# Binder substitutions against a cyanobacterial phosphatase-like domain

The target was the beta-lactamase hydrolase-like protein phosphatase-like domain-containing protein from Cyanophyceae.

Target sequence: MSLSIRNISDLISVAGQPDPNQFESLASQGFRSVINLRPYAEPGATAEDQHRIESLGLPYVHLPITYSEITPSVIDSAVQQVHSLPKPLLIYCKSSLRAILLSLFYEITYQYQTSRASAAK

Starting minibinder: QEEEEEEEEEEEEEEAEELVAEVADPDNPEEIRIIAEEFRAKGRYARSLLKDELKGAPPDGPPEFAAEAKLVKRAFMTILRVRFRRELEALAQ

Computed backbone of the complex, before any changes:
Amino acid sequence: MSLSIRNISDLISVAGQPDPNQFESLASQGFRSVINLRPYAEPGATAEDQHRIESLGLPYVHLPITYSEITPSVIDSAVQQVHSLPKPLLIYCKSSLRAILLSLFYEITYQYQTSRASAAK
Amino acid sequence: QEEEEEEEEEEEEEEAEELVAEVADPDNPEEIRIIAEEFRAKGRYARSLLKDELKGAPPDGPPEFAAEAKLVKRAFMTILRVRFRRELEALAQ
């Protein structure tokens, strides 16, 4: 399966699990950091991704989230991690679904908030 | 199978609208109504994005994809409701 990267916004993109040879293109595509949401115990997940990504000069954050642990507090903390990393940022997991959820809550938190500030005037 | 998915989507939309309608009553203070309207707008924005992304999934994806997508939709709505209630509680102080 070829890597399918979906742009959620100018700042955030999501993907399923990259093959080892697909990481090399991330820097040339302009990504400035990467988050891996897969726990290492998950079948097909590997800690070797960290070395591959970091050897390209990209910050890597391992932020494991299982489907049973998608809770408000976990997502609040993860959104703060997303905010702290250089953009454009790639978030990946097995099939992109967890990455999509996280990216949407990031967008809700930081892209939509200006409407309340405007109304307060 | 398609009918079941459409029914689940309609139920999720009804739950979101019922939650917002509960606190958007004209008798509620204006600040509560503004937050309810923002919750509705944030919810519609996010649901639209999630539907687009899930419809774009490849048909030859992993066989557990549909079950995982269902979990993501439910978790998304649960967390959105918690965030909305948290904003309402902040106003009560």

All structures and outcomes described here are computed predictions, and none has been verified by measurement.

## Step 1: E53W/I79M

In the binder's second helix, E53 formed a salt bridge with target R6 and touched I100. In its third helix, I79 lay against target I70, T71, P72, I75 and F105. Predicted affinity decreased, and the starting design was retained. W53 exchanged the salt bridge for a backbone hydrogen bond, while M79 lost target I70, as did binder A75. Flexible methionine may have filled this nonpolar site less well than branched isoleucine, although either substitution could have been responsible.

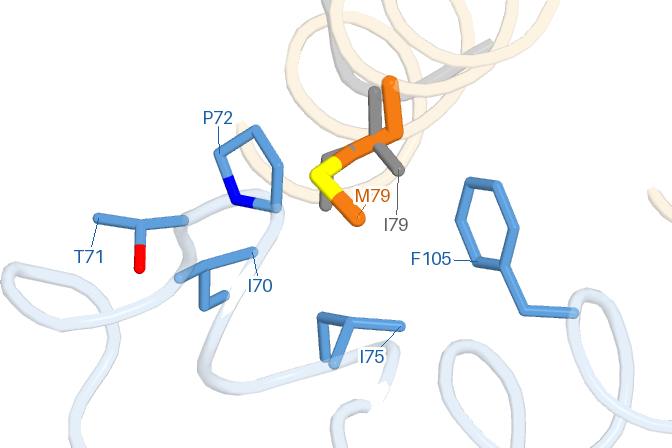
Close-up of I79M with target I70, T71, P72, I75 and F105, showing the old side chain in gray, the new one in orange and target residues in blue. Each close-up shows one of several predicted models, with close polar atoms joined by dashes; a bond that most other predictions lack is treated as absent in the text.

## Step 2: A41L/E64K/L71S

Binder A41 grazed target Y112, E64 paired with target K94, and L71 rested on target Y67. The variant was predicted to bind more weakly and was dropped. Neither L41 nor K64 held a contact, and S71 scarcely reached the tyrosine. Losing both a charge pair and some nonpolar cover for the ring plausibly explained the decline.

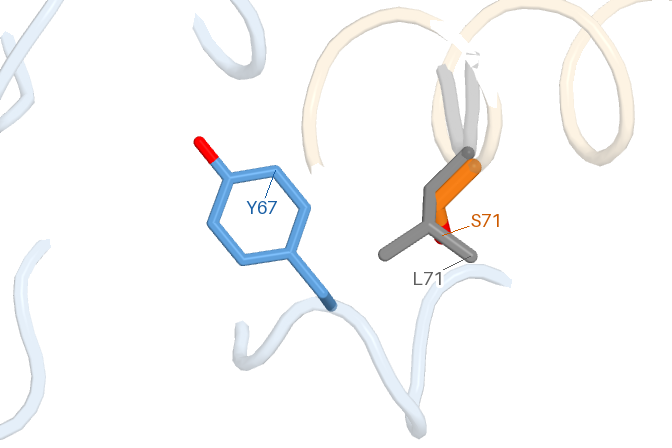
L71S beside target Y67.

## Step 3: I35L/V82A

Toward one end of the interface, binder I35 touched target R116 and binder V82 touched target P72. The substitutions were predicted to be harmless but brought no gain, so they were not kept. L35 lost the arginine, whereas the smaller A82 still reached the proline. These peripheral contacts apparently made few demands on side-chain shape.

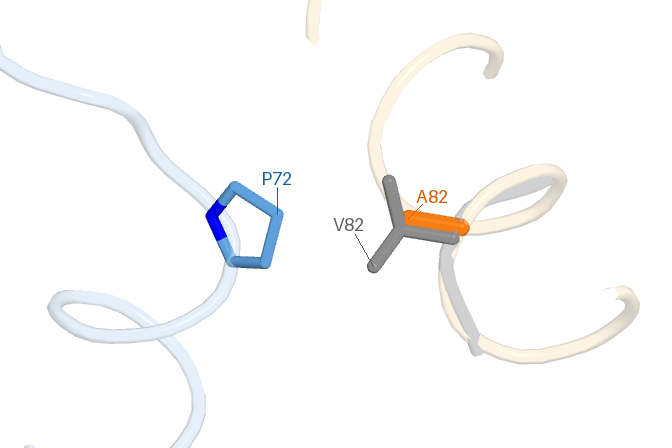
V82A beside target P72.

## Step 4: E53K/E68D

This step reversed the charge of binder E53, the partner of target R6, and shortened binder E68, which lay on target Y67. Predicted affinity was essentially unchanged, and the starting design stayed. K53 touched target I8 and I100, both K53 and binder G56 made backbone hydrogen bonds with R6, and D68 remained on Y67. The new contacts may have compensated for the missing salt bridge.

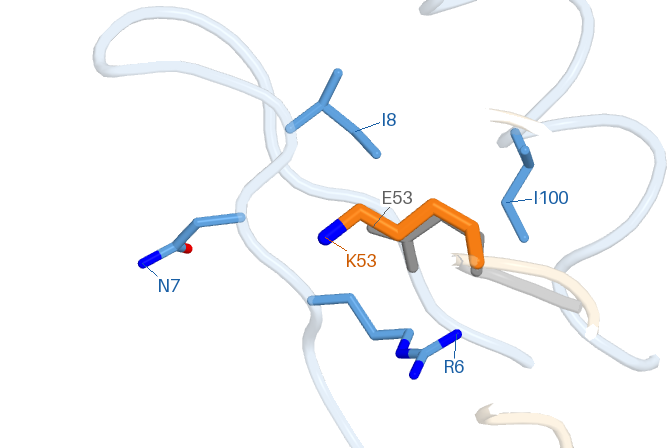
E53K with target R6, N7, I8 and I100.

## Step 5: G56E/F65L

Binder G56 was only marginally in contact with target R6, while F65 leaned on target S95 and L97. The pair was predicted to be neutral and was set aside. E56 formed no salt bridge, and L65 only brushed the phenylalanine's former partners, suggesting that the ring contributed little in this design.

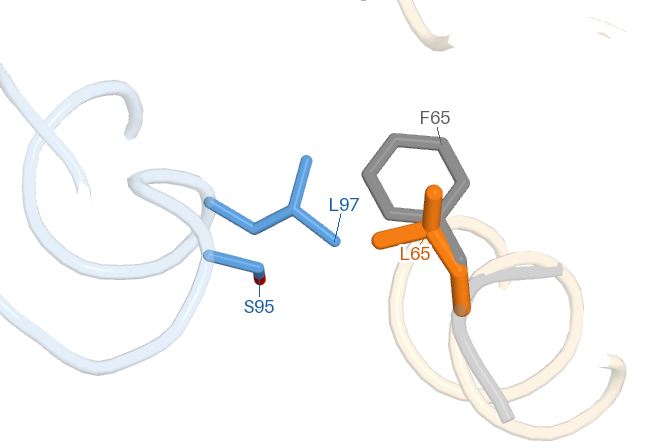
F65L with target S95 and L97.

## Step 6: A69D/I79E

Acidic residues replaced binder A69, which just reached target L97, and I79, which occupied the site around target I70, I75 and F105. Predicted affinity decreased sharply, and the variant was rejected. No reliable binding arrangement emerged. Both substitutions put carboxylates by nonpolar surface, where they would probably shed water without finding a compensating charge.

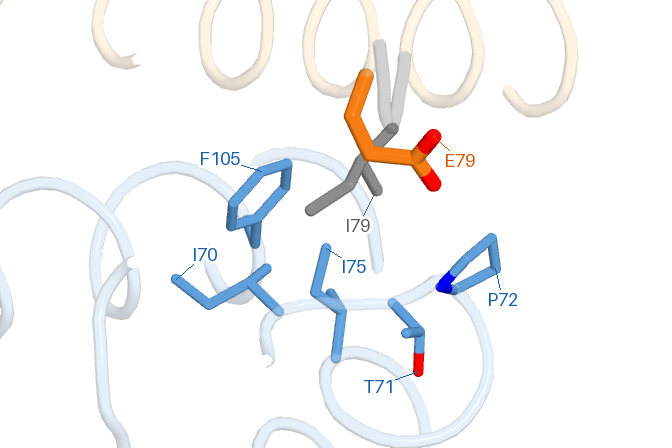
I79E with target I70, T71, P72, I75 and F105.

## Step 7: L54M/E68Q

Binder L54 made glancing contact with target L97, and E68 rested against target Y67. The variant was predicted to bind about as tightly as the starting design, which remained in place. M54 had no lasting contact, but Q68 still met the tyrosine. A negative charge at position 68 therefore seemed dispensable here.

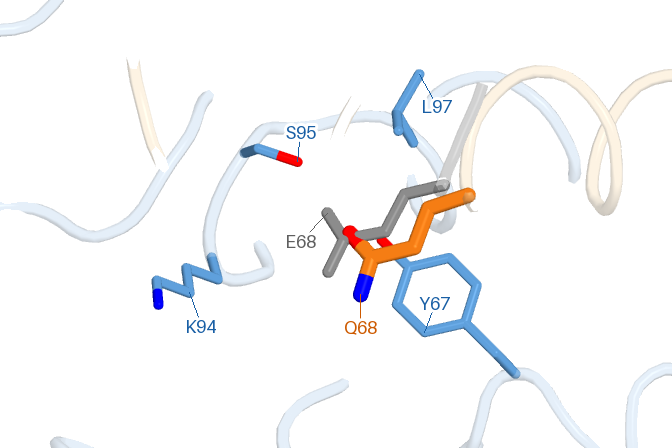
E68Q with target Y67, K94, S95 and L97.

## Step 8: L50I/F76Y/R83I

Binder L50 touched target L104, and F76 lay across target L104, F105 and I108. Binder R83 touched target F105, formed a salt bridge with D76 and hydrogen-bonded to T109. Predicted affinity increased, making this the best design so far, and all three substitutions were carried forward.

I50 now met target L97, Y76 exchanged target I108 for L101, and I83 kept only F105. Binder Y45 and L49 gained contacts with target L104 and I100, respectively. Closer nonpolar packing along the target helix may have outweighed several losses, including the salt bridges from binder R83 and R86 to target D76. No single substitution could be credited.

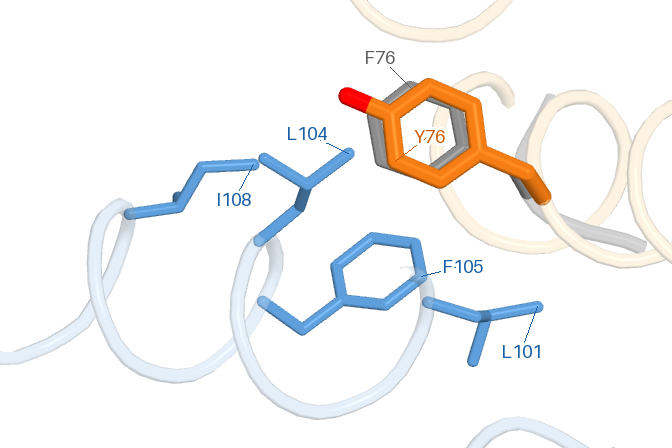
F76Y with target L101, L104, F105 and I108.

## Step 9: Y45L/E53R/E64I

In the updated binder, Y45 rested on target L104, E53 engaged target R6, S96 and I100, and E64 paired with target K94. The combination was predicted to be very harmful and was discarded. The complex could not be modelled with confidence. Removing two salt bridges and an aromatic contact together may have been too costly. Repulsion from R6 was an incomplete explanation, since lysine at 53 had been tolerated earlier.

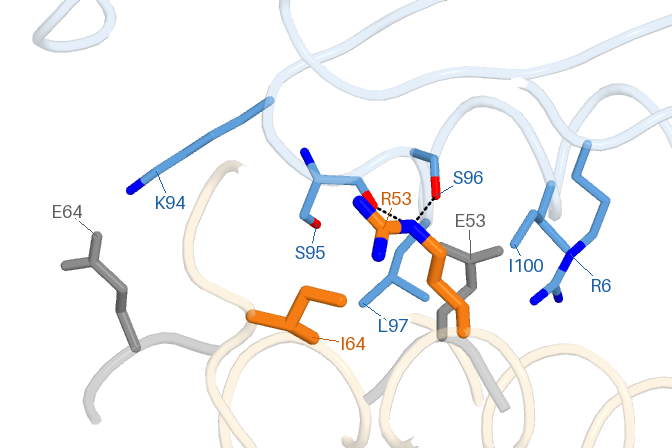
E53R/E64I with target R6, K94, S95, S96, L97 and I100.

## Step 10: A16L/F65Y/E68N

Binder A16, in the first helix, had no persistent target contact, while F65 touched target S95 and E68 touched target Y67. The variant was predicted to bind much more weakly, so the step 8 design stood. L16 remained off the interface, Y65 added target L97, and N68 kept Y67. Binder E38 lost its salt bridge with target R116, but these modest changes did not account for so large a decline.

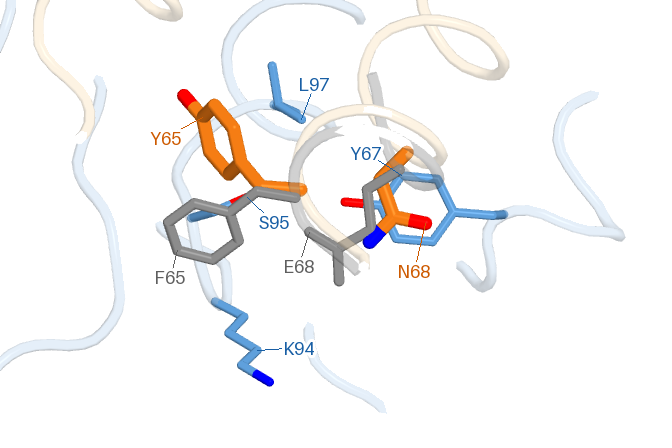
F65Y/E68N with target Y67, K94, S95 and L97.

## Step 11: E53L/E68R

Binder E53 held a salt bridge to target R6 and a hydrogen bond to S96, and binder E68 lay on target Y67. Predicted affinity fell steeply, and neither substitution was kept. The binder's placement became uncertain. Leucine could make neither polar interaction, and arginine may have been unwelcome near a target loop bearing K94, but their effects were not separated.

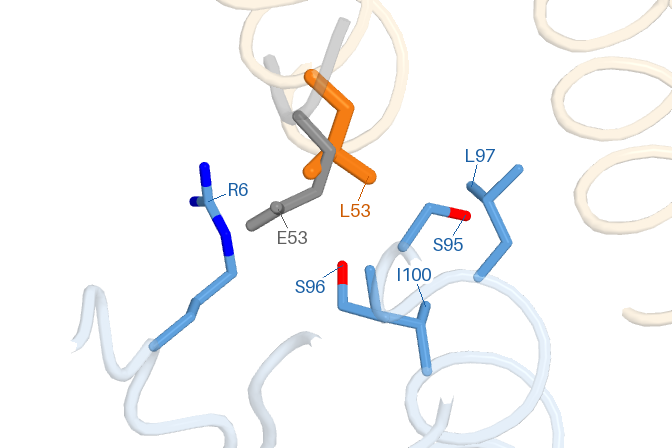
E53L with target R6, S95, S96, L97 and I100.

## Step 12: E38D/V72I

Binder E38 formed a salt bridge with target R116, and V72 sat among target Y67, L97 and L101. The variant was predicted to bind more tightly and became the best design so far, with both substitutions retained. D38 touched target Y112 instead of R116. I72 preserved the valine's contacts and added target R98, while binder F65 regained target L97. Isoleucine's extra carbon plausibly filled spare room while preserving the branch near the backbone, though D38 may also have contributed.

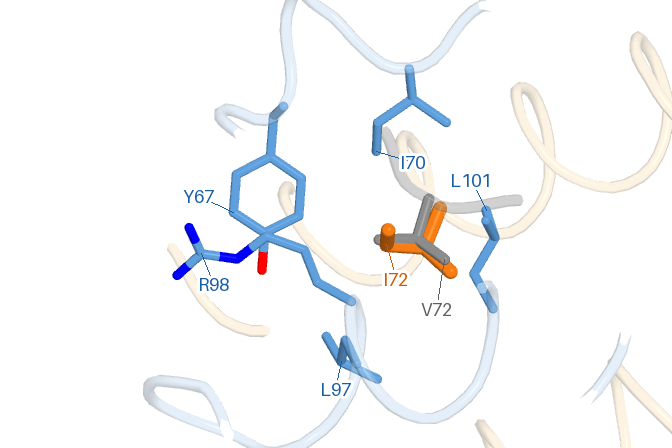
V72I with target Y67, I70, L97, R98 and L101.

## Step 13: E68N/L71I/A90R

Binder E68 and L71 both touched target Y67, whereas A90, near the end of the third helix, had no regular partner. These substitutions were predicted to be harmful and were not adopted. N68 and I71 stayed on the tyrosine, but R90 approached target R116. Repulsion between the arginines was one possible cause, and the lower helix propensities of asparagine and isoleucine were another.

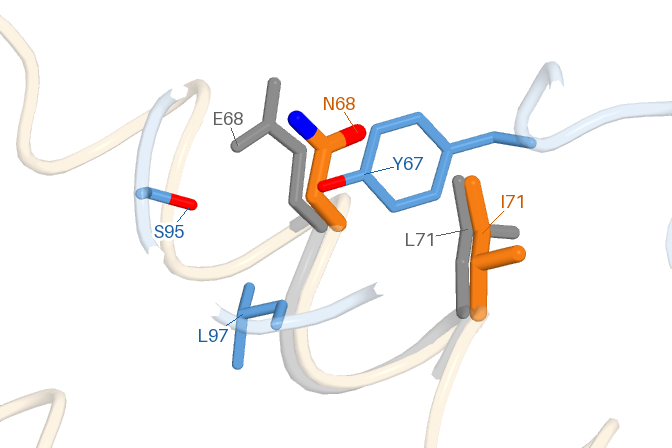
E68N/L71I with target Y67, S95 and L97.

## Step 14: L49A/E68N

Binder L49 by now spanned target R6, I100 and L104, while E68 still met target Y67. A large decrease in predicted affinity left the step 12 design in place. No dependable complex was obtained. Earlier N68 variants had kept a defined interface, so the likelier cause of its loss was alanine's inability to fill the leucine's space.

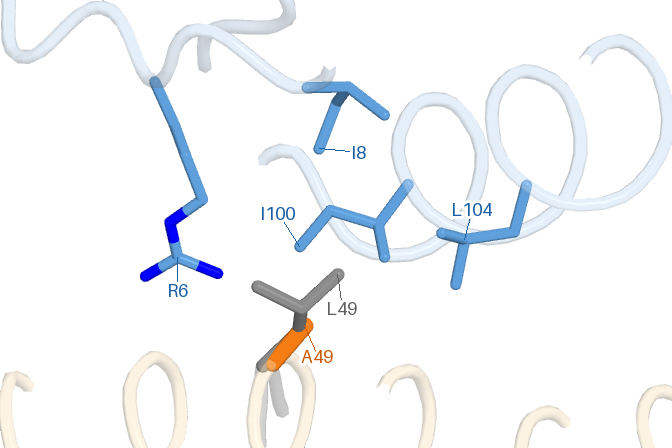
L49A with target R6, I8, I100 and L104.

## Step 15: E68N/Y76F/A90R

Binder E68 touched target Y67, Y76 covered target L104 and F105, and A90 was free of steady contacts. Much weaker binding was predicted, and the variant was abandoned. N68 kept Y67, F76 added target L101 and I108, and R90 found no partner. Elsewhere, binder I50 lost target L97 and binder I79 lost target I70, so broader contact at position 76 may have come with a poorer overall fit.

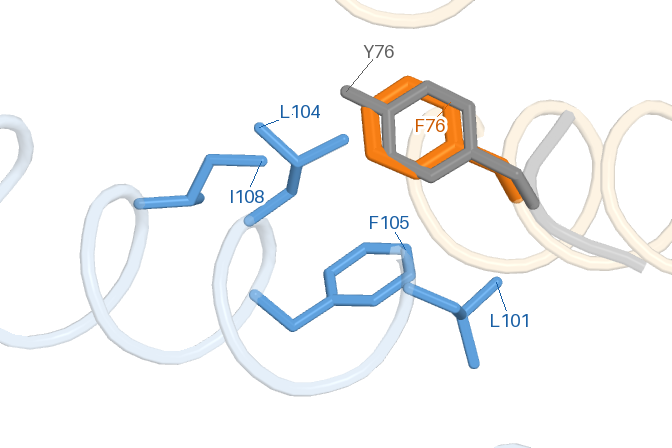
Y76F with target L101, L104, F105 and I108.

## Step 16: Y76F/A90R

Binder Y76, on target L104 and F105, and the unengaged A90 were replaced again, this time with E68 intact. Predicted affinity decreased relative to the best design so far, which was retained. F76 again reached target L101 and I108, and binder L80, V82 and I83 gained contacts, but R90 lay against the like-charged target R116. Either that repulsion or the missing tyrosine hydroxyl could have mattered.

The decline was smaller than in step 15, which differed only by E68N. Asparagine thus appeared harmful in that setting. Since aspartate and glutamine had been tolerated in the starting design, neither length nor charge alone explained this.

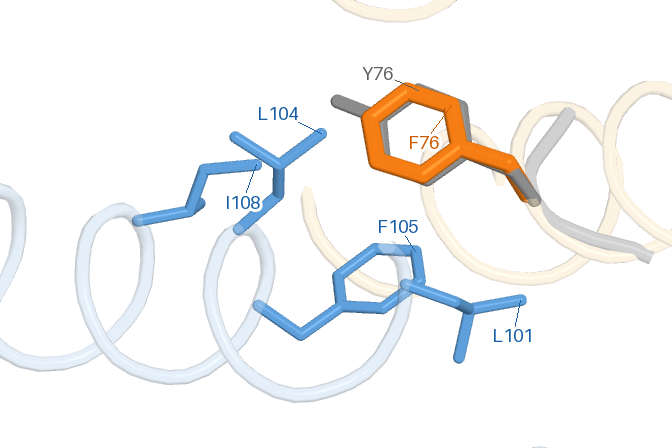
Y76F beside target L101, L104, F105 and I108.

## Step 17: R33K/L49A/E68N

Binder R33 had no stable target contact, L49 touched target R6, I100 and L104, and E68 touched target Y67. The set was predicted to be strongly harmful and was rejected. As in step 14, the binder had no convincing position on the target. A conservative change away from the interface evidently did not rescue the other two substitutions.

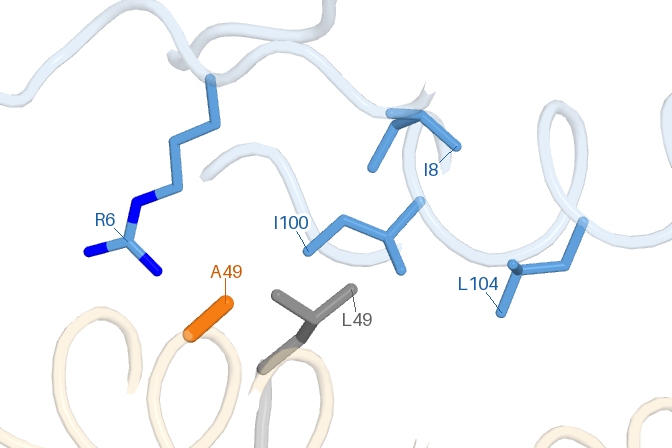
L49A beside target R6, I8, I100 and L104.

## Step 18: A46N/I72L

Binder A46 skimmed target L104, and I72 nestled among target Y67, L97, R98 and L101. Predicted affinity dropped markedly, and the pair was not kept. The bound structure was too uncertain to assign contacts. Asparagine may have crowded a nonpolar surface with a polar group, or leucine's more distant branch may have fitted poorly where valine and isoleucine had both been accommodated.

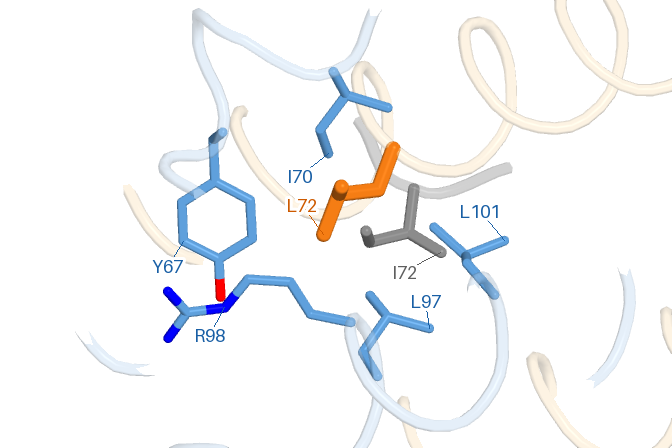
I72L with target Y67, I70, L97, R98 and L101.

## What the predictions favor

The best design overall came from step 12 and carried E38D/L50I/V72I/F76Y/R83I. It was predicted to bind far more tightly than the starting design, with a confidently modelled interface.

Final sequence: QEEEEEEEEEEEEEEAEELVAEVADPDNPEEIRIIAEDFRAKGRYARSLIKDELKGAPPDGPPEFAAEAKLIKRAYMTILRVIFRRELEALAQ

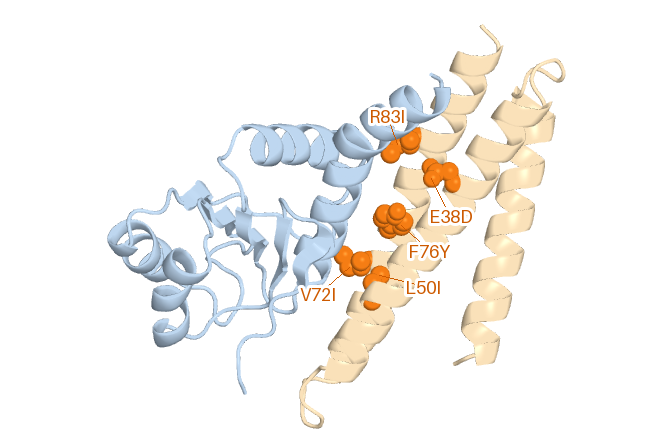
The final complex, with the target in pale blue, the binder in pale orange and side chains that differ from the start as orange spheres.

The predictions favored nonpolar coverage of target L97, I100, L101, L104 and F105, together with the loop bearing Y67 and I70. The binder supplied branched aliphatic residues at L49, I50, I72, I79 and I83, tyrosines at 45 and 76, and a small alanine at 46. Most of these preferences were inferred from combined substitutions.

Around that core, the favored binder kept E53 against target R6 and S96, and E68 and L71 against target Y67. Salt bridges to target D76 and R116 appeared expendable, and binder positions 35, 54, 56 and 82 tolerated the changes tried. The predictions argued against variants that shrank binder L49, put acids at 69 and 79, paired N46 with L72, introduced asparagine at 68, or placed arginine at 90 near target R116.